Scientist: The target is a Bacillus protein containing a TetR C-terminal domain of the Firmicutes type.

Target: MVHRTTFYKHFEDKDALLAFGFEKYQEEASTIPLLDRLSKPFQVMEQFLHQKEISEIFESQIDDEQFSKFVHSHTREMKKQENQELNRICKSHTLPDELIIEFYSGVITTLSAWWFQKKKSVSAEEMDRYFQQMID

Starting nanobody, numbered sequentially: EVQLAESGGGLVEPGGSLRLSCAASGRTISIYRMGWGRQAPGKQRELVATISNSRSTEYVDSVKGRFTISRDNAKNTVYLQMNSLKPEDTAVYYCNAALKVLGRDVPESWGQGTQVTVSS

Structure prediction before any mutation:
């Protein structure tokens, strides 16, 4: 399609395309209270994905290895920032911060990949229930 | 925010039984770790039983084998079955909801409490 080809030419650098999508995700997520973001990541993600320009970026890149690595890296950075914020509010935990960040980043990216591979046949609410059971 | 309402408290003789209920509203309890705490006169509140969203349970030693916590997510309700009650179980019992976030249980809500009195 001419429009799809033109769209990708505006983001000739894959890094720029991925950064644009992640920046939009971070903007949306920042409007949601921290505990909701942390406890319901898939419902938060679903709010983001209903936007057409963001959905198009994700669908065009879903099978790309560079996309997967980029998403994981940026998810890790988001979890680092959220963990720092939570440490200011709740000081009680015994696990190393780096381990918490790595674990939750891996869980979110792995469950996200599975969810998209299944064509999002499971609701965001159900994905959040799966997530909470796995981290329990 | 989840709202919690306890019921089922009352006066019971030593050795008796009571079943406490905690009705939740405002949010579904499916992702919450639920629990029961109690506060005896002049003492600090202590969490005595918890049940995870995967139904794993934990109890303090003083109630283990006598109390059973359970949940019915479809009814948005948590229960505490208390058997072989002792005078030292006398307290106001509070329902609790907490979220597991980044390796921590962060308490979000407590109920108003229901009185349990164990005496002759």

All structures and binding effects here are predicted; none are measured.

Scientist: How would you rate the binder mutant with S to H at position 52, G to V at 103 and R to P at 104?

Colleague: Strongly negative for predicted affinity, so the start remains the incumbent. Originally, CDR2's S52 has no stable contact, while in CDR3, G103's backbone hydrogen-bonds to target Y104, and R104 to target N83 and N87. Proline cannot donate hydrogen bonds, but the mutant's placement is too uncertain to blame any one substitution.

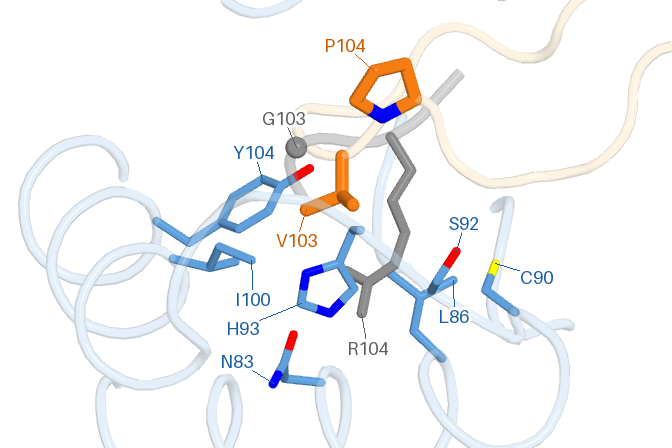
G to V at 103 and R to P at 104 near target N83, L86 and Y104, with old side chains gray, new ones orange and target residues blue. Only one of the repeated predictions is pictured each time, with dashes for its possible hydrogen bonds; the discussion ignores those that don't recur across predictions.

Scientist: Do V to L at position 101 and R to Y at 104 weaken or strengthen binding?

Colleague: They weaken it, by prediction, and are dropped. In the incumbent's CDR3, V101 rests against target L38 and L86, and R104 combines hydrogen bonding with packing. Both replacements are bulky, but without a reliable pose their contacts are unknown.

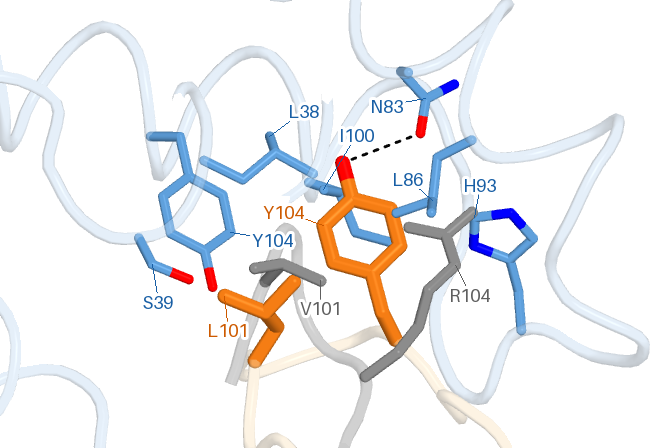
V to L at 101 and R to Y at 104 near target L38, N83 and L86.

Scientist: Would S to G at position 54, K to Y at 100 and D to Y at 105 leave binding unaffected?

Colleague: No, predicted binding rises sharply, making this the incumbent. In CDR3, K100 only grazes target Q132, whereas Y100 lies against target I135 and D136. Y105 packs and hydrogen-bonds with D136, where the old aspartate had no steady partner. CDR2's G54 merely brushes target Q133. The rings plausibly add buried surface, though the substitutions share the credit.

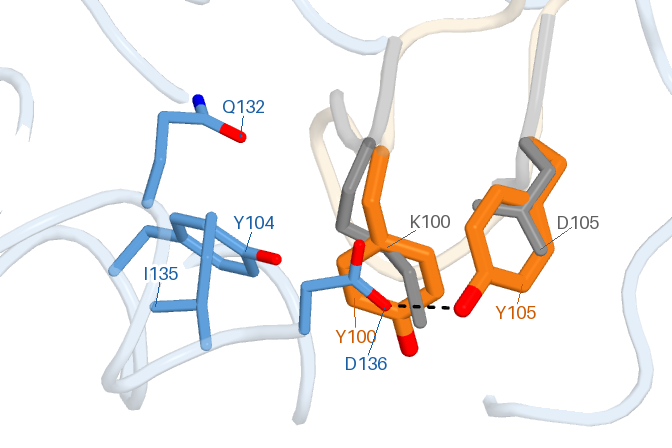
K to Y at 100 and D to Y at 105 near target Q132, I135 and D136.

Scientist: Do V to L at position 101 and G to Q at 103 weaken binding?

Colleague: Yes, in the prediction, so the incumbent stands. L101 adds target L35 to valine's current partners, L38 and S39. Q103 keeps the backbone bond to target Y104, adds a side-chain bond and reaches target L95 and I100. However, binder R33 loses its salt bridge to target D136, which may outweigh those gains.

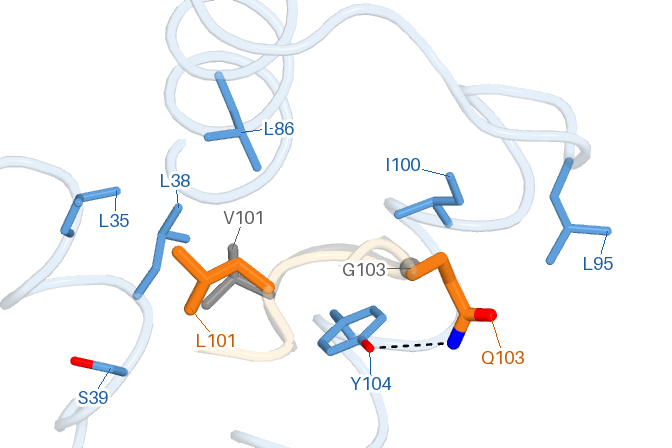
V to L at 101 and G to Q at 103 near target L35, L38, L95 and Y104.

Scientist: Any binding penalty from N to V at position 53 with G to Q at 103?

Colleague: None; it's a predicted bonus, and both enter the incumbent. CDR2's V53 touches target Q132 and Q133, as asparagine did. Q103 again packs against target L95, I100 and Y104, its amide hydrogen-bonding to that tyrosine. Filling space that glycine leaves empty may help, but neither substitution is tested alone.

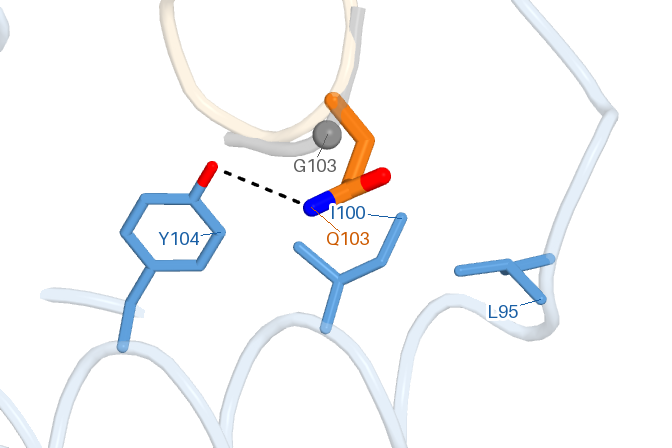
G to Q at 103 beside target L95, I100 and Y104.

Scientist: How do you rate S to D at position 30 with V to L at 101?

Colleague: Negative for affinity, most likely, so neither is kept. In CDR1, S30 skims target R129; D30 packs against it but approaches the similarly charged target E125. L101 again reaches target L35. Binder R33 and Y100 lose their contacts with target D136, and new bonds to it from binder S52 and G54 apparently don't compensate.

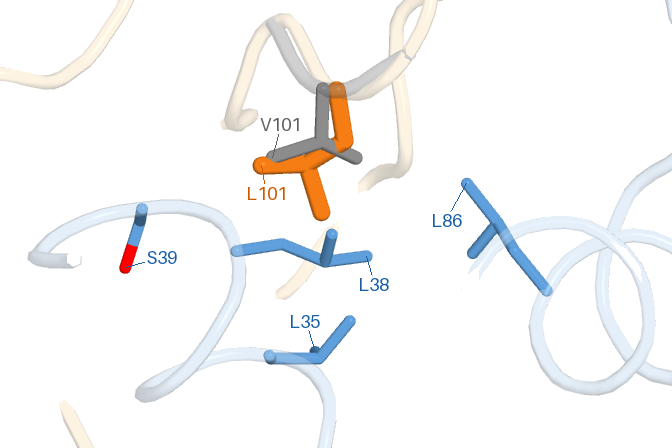
V to L at 101 beside target L35, L38, S39 and L86.

Scientist: Do V to L at position 101 and E to D at 108 strengthen or weaken binding?

Colleague: They greatly weaken predicted binding and are discarded. V101 normally meets target L38 and S39, while CDR3's E108 has no lasting contact. No dependable pose emerges, so contacts cannot explain the size of the drop.

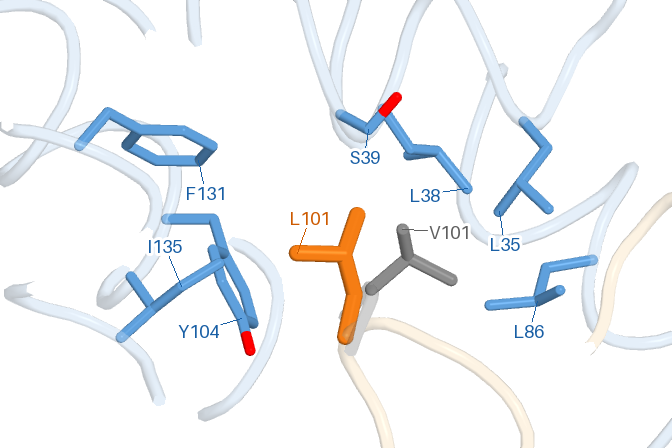
V to L at 101 near target L35, L38, S39 and I135.

Scientist: Is it true that V to L at position 101 alone leaves binding unaffected?

Colleague: No, binding is expected to drop, so valine stays. Leucine touches the same target residues, L38 and S39, but binder R33's salt bridge disappears. Every mutant with this leucine fares worse, suggesting that the longer side chain disturbs how the binder sits.

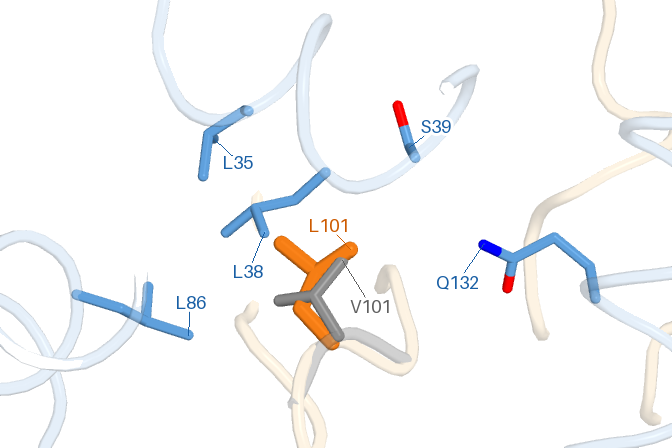
V to L at 101 beside target L38, S39 and Q132.

Scientist: Does S to D at position 30 alone weaken binding?

Colleague: No, predicted binding looks about the same, and the incumbent keeps serine. Aspartate turns a glancing contact with target R129 into a salt bridge. Perhaps the cost of drawing those charges away from water cancels the attraction.

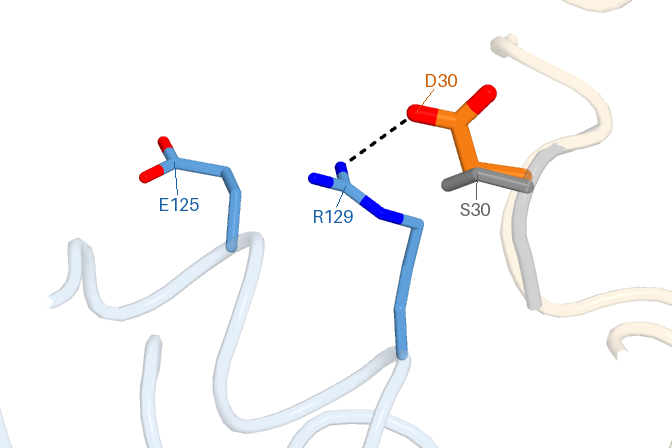
S to D at 30 near target E125 and R129.

Scientist: Any penalty from R to G at position 33?

Colleague: Yes, a large predicted one, so arginine stays. Glycine at this CDR1 position cannot replace the salt bridge to target D136, and binder Y100 also loses its packing there. Binder S52 and G54 bond to D136 instead, but that carboxylate seems to need a positive partner.

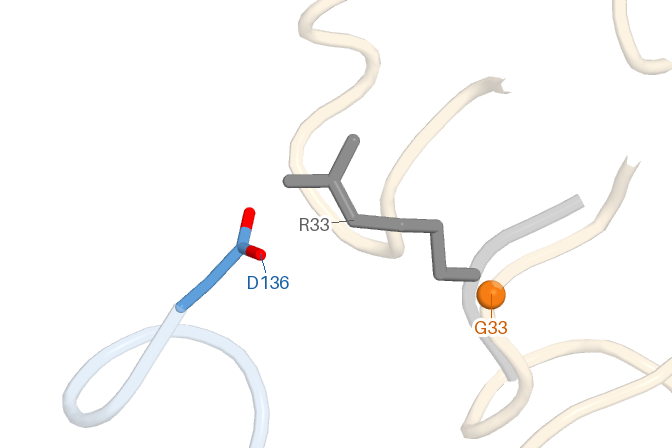
R to G at 33 near target D136.

Scientist: How would you rate R to T at position 104?

Colleague: Very negative, by prediction, and it isn't kept. Arginine hydrogen-bonds to the target's helical N83 and N87 and the backbone of loop residue C90, while packing against L86. Threonine, probably too short, makes only faint contacts. Binder R33's salt bridge goes too.

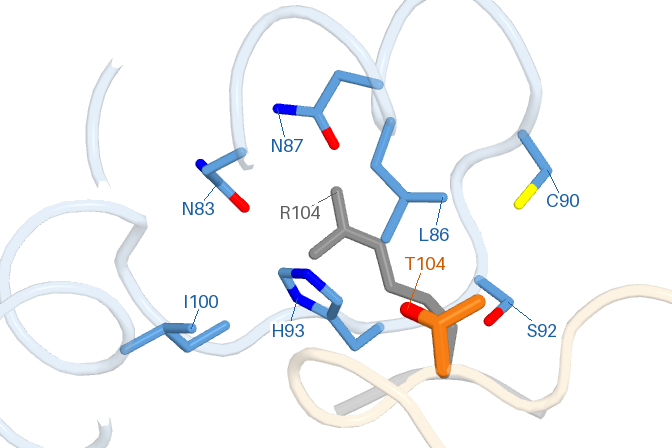
R to T at 104 near target N83, L86, N87 and C90.

Scientist: Does reverting Y to K at position 100 weaken or strengthen binding?

Colleague: It weakens modelled binding, so tyrosine remains. Lysine hydrogen-bonds to target I135's backbone but gives up the ring's packing against I135 and D136, and binder R33's salt bridge is lost. This supports Y100 contributing to the earlier gain.

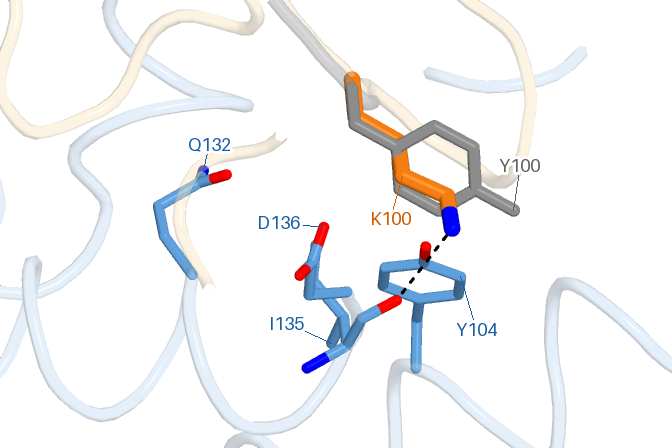
Y to K at 100 near target I135 and D136.

Scientist: Would I to N at position 31 leave binding unaffected?

Colleague: No, predicted binding falls steeply, and isoleucine stays. From CDR1 it nestles among target S39, K40, D128 and Q132; asparagine retains only Q132. Although those neighbours are polar, their carbon portions apparently favor a hydrophobic partner.

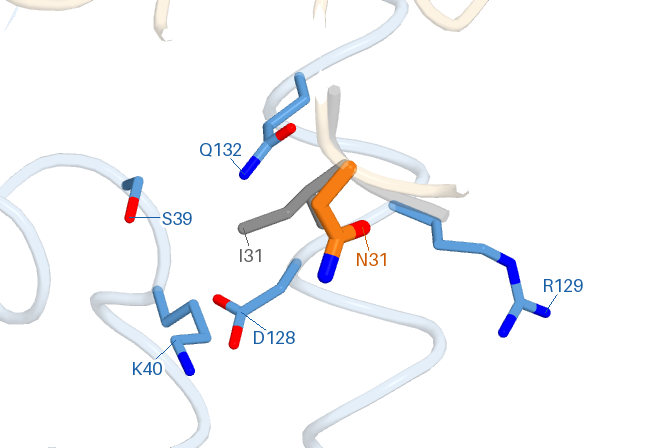
I to N at 31 near target S39, K40, D128 and Q132.

Scientist: Does P to I at position 107 weaken binding?

Colleague: No, it's predicted to strengthen it, giving a new incumbent. Neither residue holds a steady target contact, and binder V53 even loses target Q132, so contacts don't explain the gain. Removing proline's backbone constraint might let CDR3 settle better.

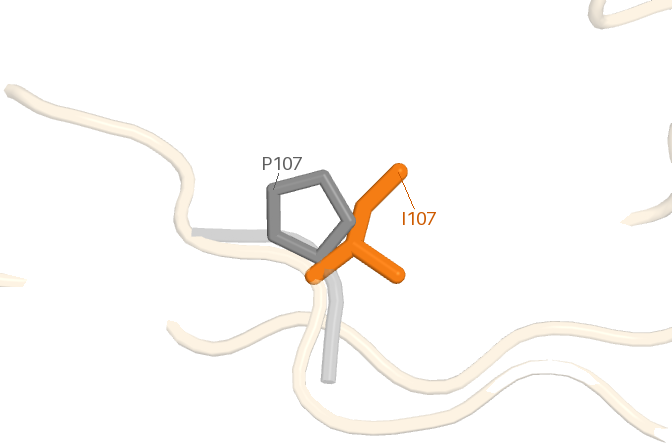
P to I at 107, with no target residue close enough to draw.

Scientist: Any penalty from R to L at position 104?

Colleague: Yes, a severe one in the prediction, so the incumbent holds. Leucine could pack but cannot reproduce arginine's hydrogen bonds to target N83, N87 and C90, and the binder finds no convincing placement. As with threonine, lost reach and bonding are plausible causes.

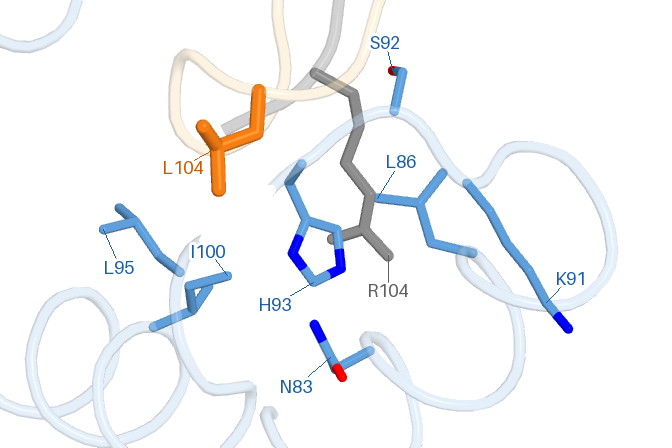
R to L at 104 near target N83, L86 and S92.

Scientist: Which design comes out best?

Colleague: The incumbent carrying V53, G54, Y100, Q103, Y105 and I107, predicted to bind far better than the start, with a confidently modelled interface.

Its sequence: EVQLAESGGGLVEPGGSLRLSCAASGRTISIYRMGWGRQAPGKQRELVATISVGRSTEYVDSVKGRFTISRDNAKNTVYLQMNSLKPEDTAVYYCNAALYVLQRYVIESWGQGTQVTVSS

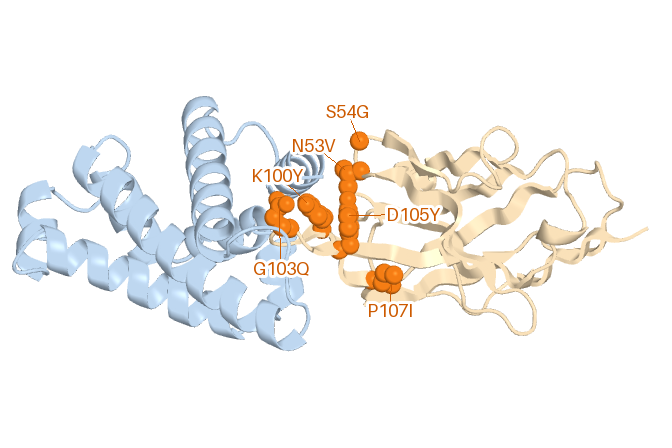
The final complex, with the target pale blue, the binder pale orange and side chains differing from the start as orange spheres.

Scientist: What does this target want from a binder?

Colleague: The predictions favor R33 for pairing with target D136, R104 for long-reaching hydrogen bonds to target N83, N87 and C90, and hydrophobic I31 against target S39, K40 and Q132. They also favor compact V101 beside target L38 and aromatic Y100 against target I135, with isoleucine over proline at 107.

Q103 and Y105 combine packing with hydrogen bonding, though their support comes only from combined substitutions. Binder L102, among the target's hydrophobic L38, L86, I100 and Y104, and R27, paired with target D36, are part of the interface but never varied.

The predictions argue against replacing R33 or R104, making position 31 polar, or enlarging 101 to leucine. Added contacts alone are no guarantee, especially when R33's salt bridge is lost along the way.